The target, 6-carboxy-5,6,7,8-tetrahydropterin synthase from Phycisphaerae, has this sequence: MRLQRDVMPFQIASVRKFCAAHALKLYDGSMEPVHGHNWRVQVRVSADKLDAIGVVMDFHELEHLIDQLVVPWHNRHLNECPPFTTELNPTAENVAFHIGRSLKLPSGVTLLSVEVWETDENSALFEL

The starting design is a 64-residue minibinder: SSVENARAYVAIMAAEVLAEGSGDKSLDGLRELAAEIFRKFGLSEEAFEDYWPEFERDYDRFYR

Here is the predicted structure of the unmutated complex.
């Protein structure tokens, strides 16, 4: 049996921000007032082994991959942006899920989670 | 509609101003910027005056 210390998954995270408006369809079918957030997105990834220079992956590459998904939302009304041009409500949960299912990570790197804050106080977490 | 677009831009502007963390985050300052947005969308002063109390009522809930 191997010692647990000898096989430890390594993790990194990156935080990206974007500003966007949204309005949710409420339980009674009405729309709440449109309002804006400074959205914070944290993506956490892992690898079983570090690469030749001792990292899970380049932080700038991870940042770039996240930005490809969230920059199209920056300074936009999310309800008018895919995937929210459908009946899918642009909730923090659906934002986190979409990012998590859309990221194309390099070989050997595994998504652990996407956490999305609407405010400093409120977040949604998508985990695999 | 032009009004819906203007509301969304006001919402984005308010979020950006409040996030910068410096200066006066007053409703008077936000009102002035929001009025300019409505004018840029070609909306009347009356349309803005009808809208602004709705923003004020929701301000603390959404931006503070």

The site combines target strand residues C19 to A21 and H35 to N38 with loop residues E32 to V34, H74 to H77 and E80. Binder helix 1 lies across the strands and adjoining loops, while helix 3 meets the stretch from E32 to G36. All structures and outcomes here are computed, and none is measured. Each round mutates the running best, initially the starting design.

Round 1 combines A8W, I12Y, A15R and E16F in helix 1. Binder A8 rests on target H77, and I12 on target A20, A21, N75 and R76. Binder A15 lies against target G36 and H37, with a backbone hydrogen bond to N38, while E16 touches target C19 and hydrogen-bonds to N75. The predicted verdict is strongly destabilizing for binding. No reliable pose emerges, perhaps because so much added bulk cannot fit.

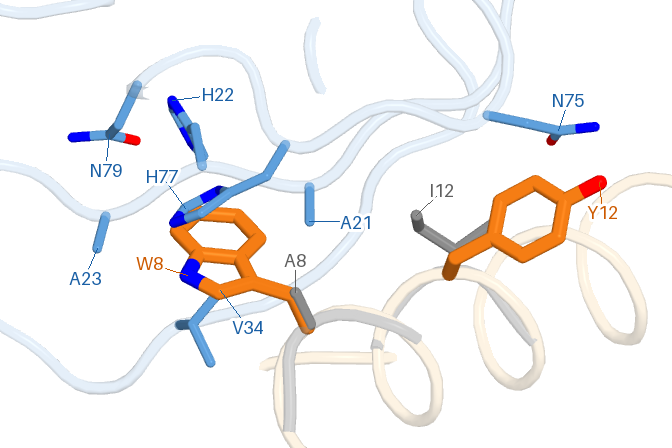
I12Y and A8W are overlaid on the earlier pose near target A21, N75 and H77, with old side chains gray, new ones orange and target residues blue. These views use one predicted model apiece and draw its polar contacts as dashes; some don't hold up in repeat predictions, and the text doesn't count them.

Round 2 pairs A11S with A15L, replacing alanines that face target V34 and H35, and G36 to N38, respectively. Predicted binding moves downward. The binder's placement becomes uncertain; leucine may crowd the strand, but serine could also contribute.

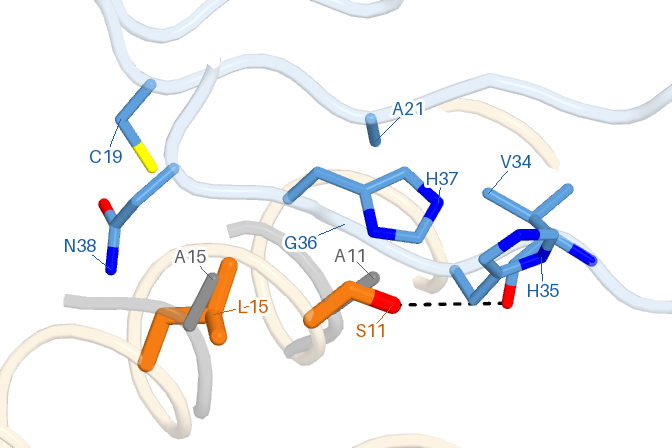
A15L and A11S are shown along target V34 to N38.

Round 3 makes E16Q alone, at the contact with target C19 and N75. The change seems to hurt modelled binding. The amide keeps glutamate's shape without its charge, but no dependable pose remains to explain the loss.

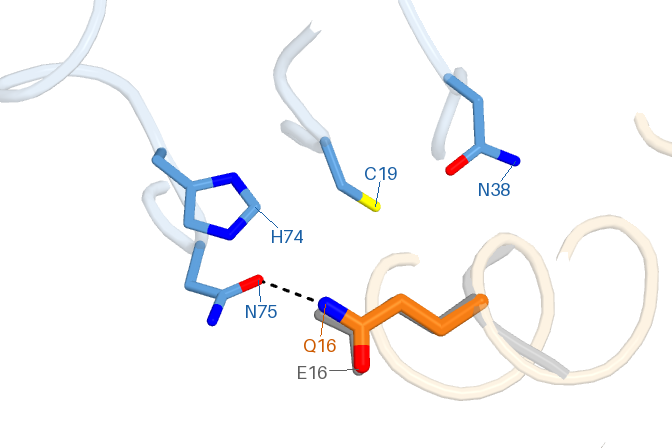
E16Q is shown beside target C19 and N75.

Round 4 combines R7L, A8M, E16Q and F62Y. Binder R7 grazes target V34, A8 meets H77, E16 meets C19 and N75, and F62 in helix 3 covers P33 and H35. The complex is predicted to form less readily. The new side chains keep those contacts, but binder R61 loses its salt bridge to target E32, a possible source of the decline.

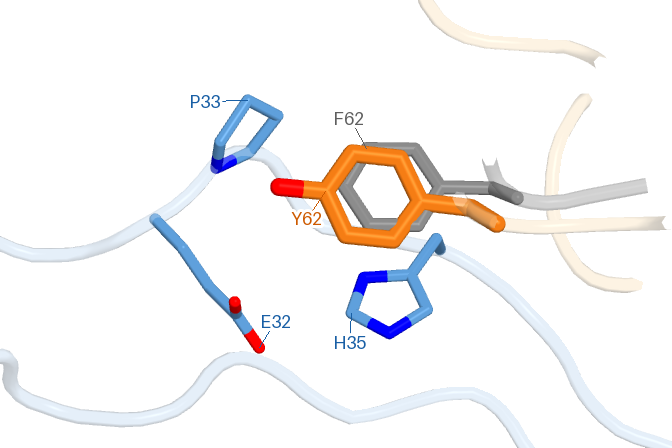
F62Y is shown with target E32, P33 and H35.

Round 5 makes A11L, against target V34 and H35, and A19G, against target N38. The pair is computed to be strongly destabilizing for binding. No clear pose survives. Leucine may be too bulky, and glycine may loosen the helix while removing a contact.

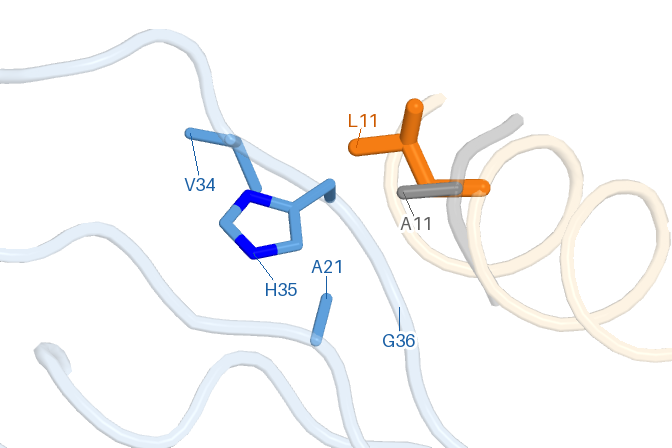
A11L is shown near target V34 and H35.

Round 6 tests A11V alone, again facing target V34 and H35. Predicted affinity falls sharply. The binder cannot be placed reliably; valine branches close to the backbone, which may suit neither the helix nor this close approach.

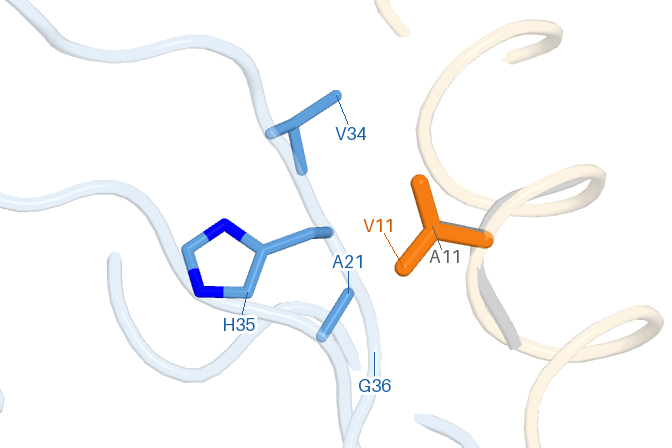
A11V is overlaid on the earlier pose beside target V34 and H35.

Round 7 makes N5M, where helix 1 brushes target E80. The change appears to hurt predicted binding. The pose is unresolved, and methionine plausibly offers little to a carboxylate.

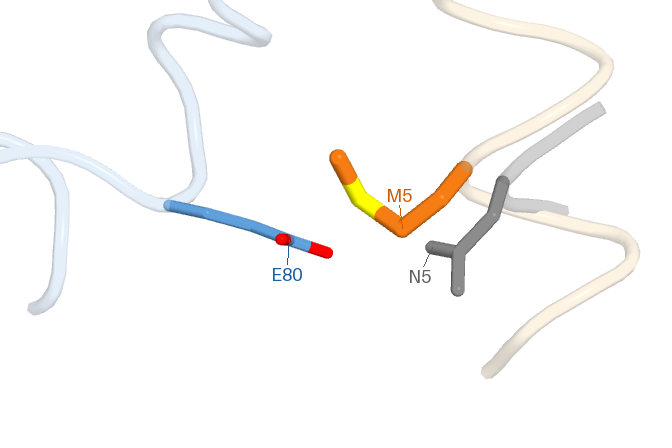
N5M is shown with target E80.

Round 8 joins A11Y, over target V34 and H35, with Y63N in helix 3. Binder Y63 lies on target H35 and G36 and hydrogen-bonds to the G36 backbone. The complex is expected to form much less readily. No convincing pose remains, possibly because one position gains an obstructing ring as the other loses a useful one.

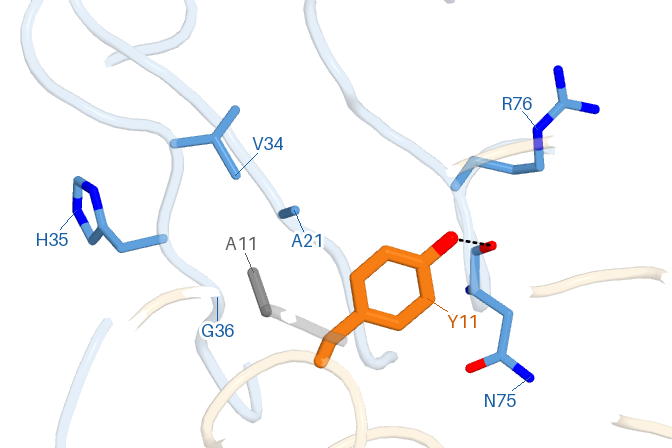
A11Y is shown among target V34, H35, N75 and R76.

Round 9 combines A11L, I12Q, A15L and Y63N. The original residues cover target V34 to N38 and, through I12, the patch around target A21. The modelled effect on binding is severely destabilizing. The binder finds no trustworthy position, and crowding cannot be separated from lost hydrophobic contact as a cause.

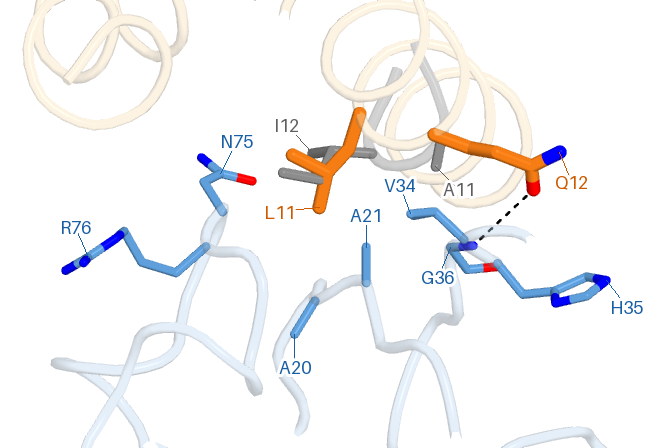
A11L and I12Q are shown near target A20, A21, V34 and H35.

Round 10 isolates F62Y, whose original ring covers target P33 and H35. Predicted binding goes down. Tyrosine keeps H35 but loses P33, and the bridge from binder R61 to target E32 disappears, as in round 4. The added hydroxyl probably disturbs how helix 3 sits against this loop.

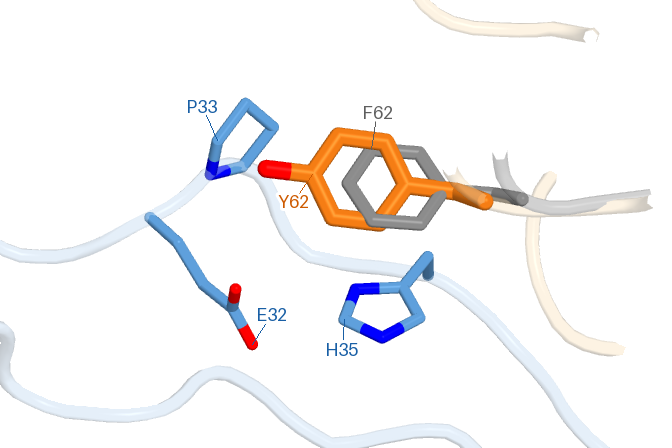
F62Y is shown beside target E32, P33 and H35.

Round 11 makes D58N, where helix 3 rests on target P33. The change seems to help predicted binding, and this variant becomes the running best. N58 only grazes P33, while binder E54 now leans on it. Removing a charge beside the nonpolar proline and near acidic target E32 may be the benefit.

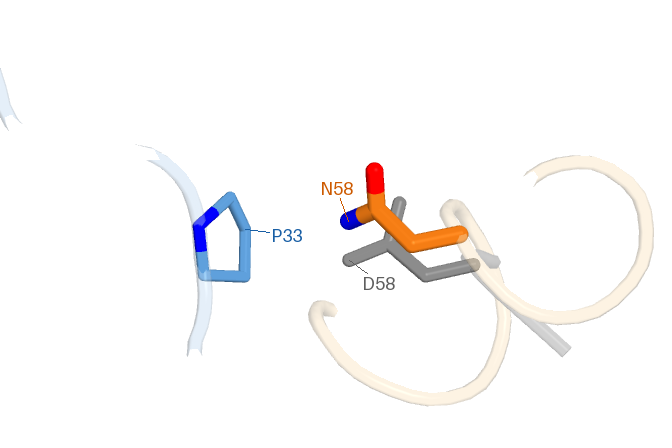
D58N is shown with target P33.

Round 12 makes N5H and R7K. Binder N5 lightly touches target E80, and R7 skims target P33 and V34. The complex is predicted to form more readily, and both mutations are carried forward. H5 hydrogen-bonds to E80, while K7 merely brushes V34. The new bond is a plausible reason, though neither mutation is tested alone.

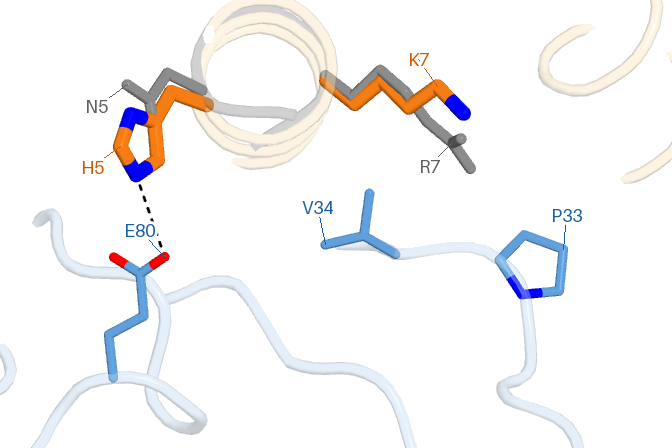
N5H and R7K are shown with target P33, V34 and E80.

Round 13 pairs H5Y with A8F, altering the contacts with target E80 and H77. The computed verdict is strongly destabilizing for binding. The pose becomes uncertain; tyrosine may fail to reproduce histidine's bond, and phenylalanine may lack room.

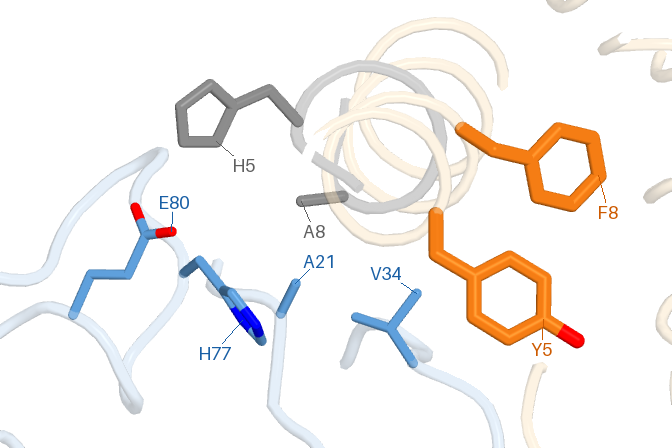
H5Y and A8F are overlaid on the earlier pose near target H77 and E80.

Round 14 combines E4G, A11N, M13L and E16Q in helix 1. Binder E4 and M13 have no lasting target contact, A11 meets target V34 and H35, and E16 now touches only target C19. Predicted binding moves upward, and all four enter the running best. N11 hydrogen-bonds to the V34 backbone and keeps H35, while Q16 keeps C19 and bonds to target N75. Binder Y63 loses its contact with H35. The added hydrogen bonds may explain the gain, but no mutation is isolated here, and E16Q alone fares worse in the starting design.

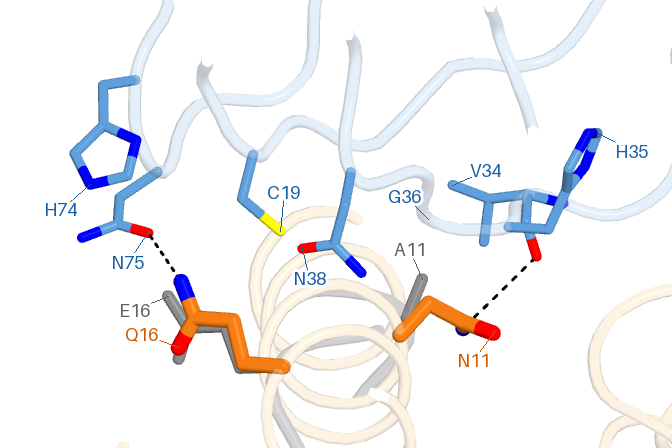
A11N and E16Q are shown with target C19, V34, H35 and N75.

Round 15 makes A8Y, opposite target H77. The change seems to hurt modelled binding badly. No secure pose is found. Every variant with an aromatic ring here fares similarly, whereas the methionine variant keeps its pose, suggesting room for a flexible chain but not a rigid ring.

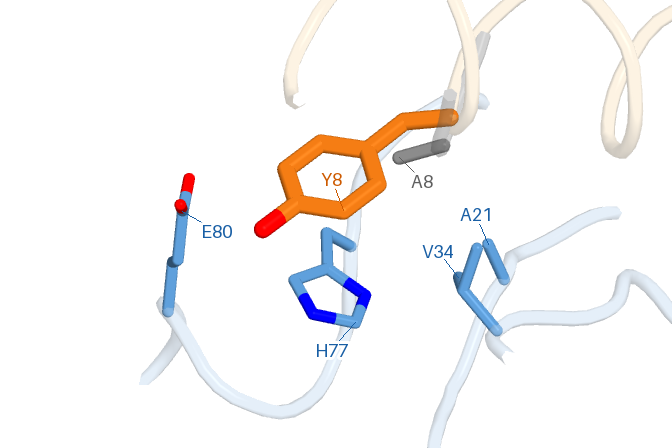
A8Y is shown among target A21, V34, H77 and E80.

Round 16 makes N11Q, lengthening the side chain that bonds to the target V34 backbone and touches H35. The complex is expected to form less readily. Glutamine contacts both residues but loses the hydrogen bond, probably because its extra methylene carries the amide out of position.

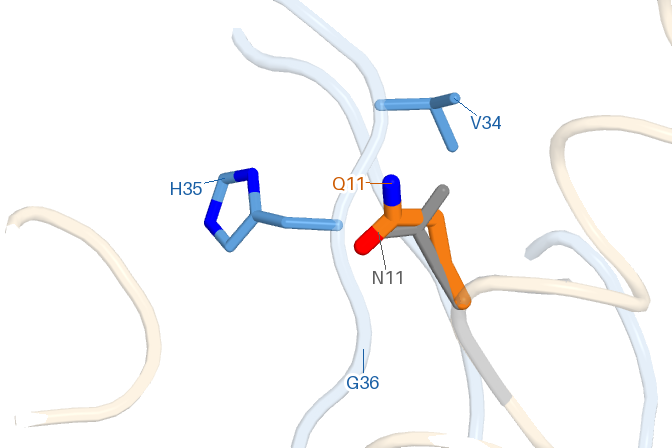
N11Q is shown beside target V34, H35 and G36.

Round 17 makes I12R, in the patch formed by target A20, A21, N75 and R76. It is predicted to be strongly destabilizing for binding. No credible pose results. A long, charged chain likely fits poorly against the alanines and may be repelled by R76.

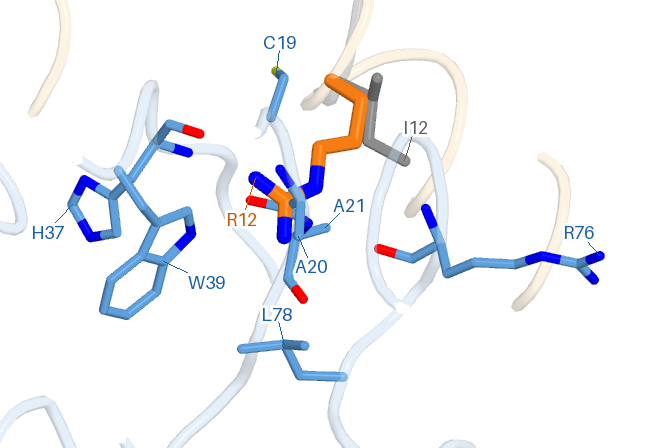
I12R is overlaid on the earlier pose near target A20, A21 and R76.

Round 18 combines E54D, N58Q, F62V and R64K. Binder E54 now grazes target P33, N58 rests on it, F62 covers P33 and H35, and terminal R64 has no steady partner. Predicted affinity drops steeply. The placement is unresolved; losing the phenyl ring is a reasonable suspect, though the other mutations may contribute.

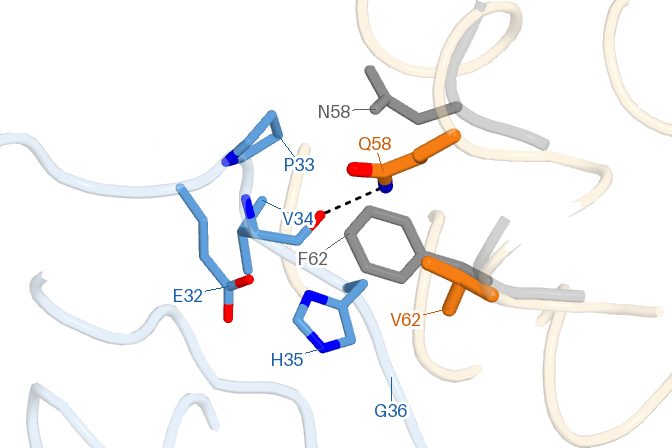
F62V and N58Q are shown along target E32 to G36.

The best design overall comes from round 14 and carries E4G, N5H, R7K, A11N, M13L, E16Q and D58N. It is predicted to bind far better than the start, with a confidently modelled interface. Its sequence is: SSVGHAKAYVNILAAQVLAEGSGDKSLDGLRELAAEIFRKFGLSEEAFEDYWPEFERNYDRFYR

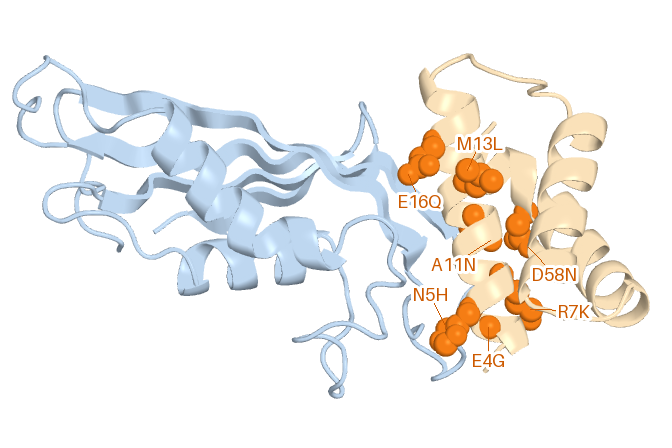
The final complex shows the target in pale blue and the binder in pale orange, with side chains that differ from the start as orange spheres.

On helix 1, the predictions favor a compact nonpolar core: A8 against target H77, I12 in the patch around A20 and A21, and A15 over G36 and H37, although position 15 is never varied alone. Around that core they favor polar groups of suitable reach, with binder H5 bonding to target E80 and N11 to the V34 backbone. Binder Q16 bonds to target N75, but its advantage over glutamate is unproven.

On helix 3, the predictions favor neutral N58 and the unsubstituted ring of F62 at target P33, and the favored design retains R61 paired with target E32 and Y63 bonded to the G36 backbone. They argue against methionine at binder position 5, aromatic rings at 8, valine or an overlong amide at 11, arginine at 12 and tyrosine at 62.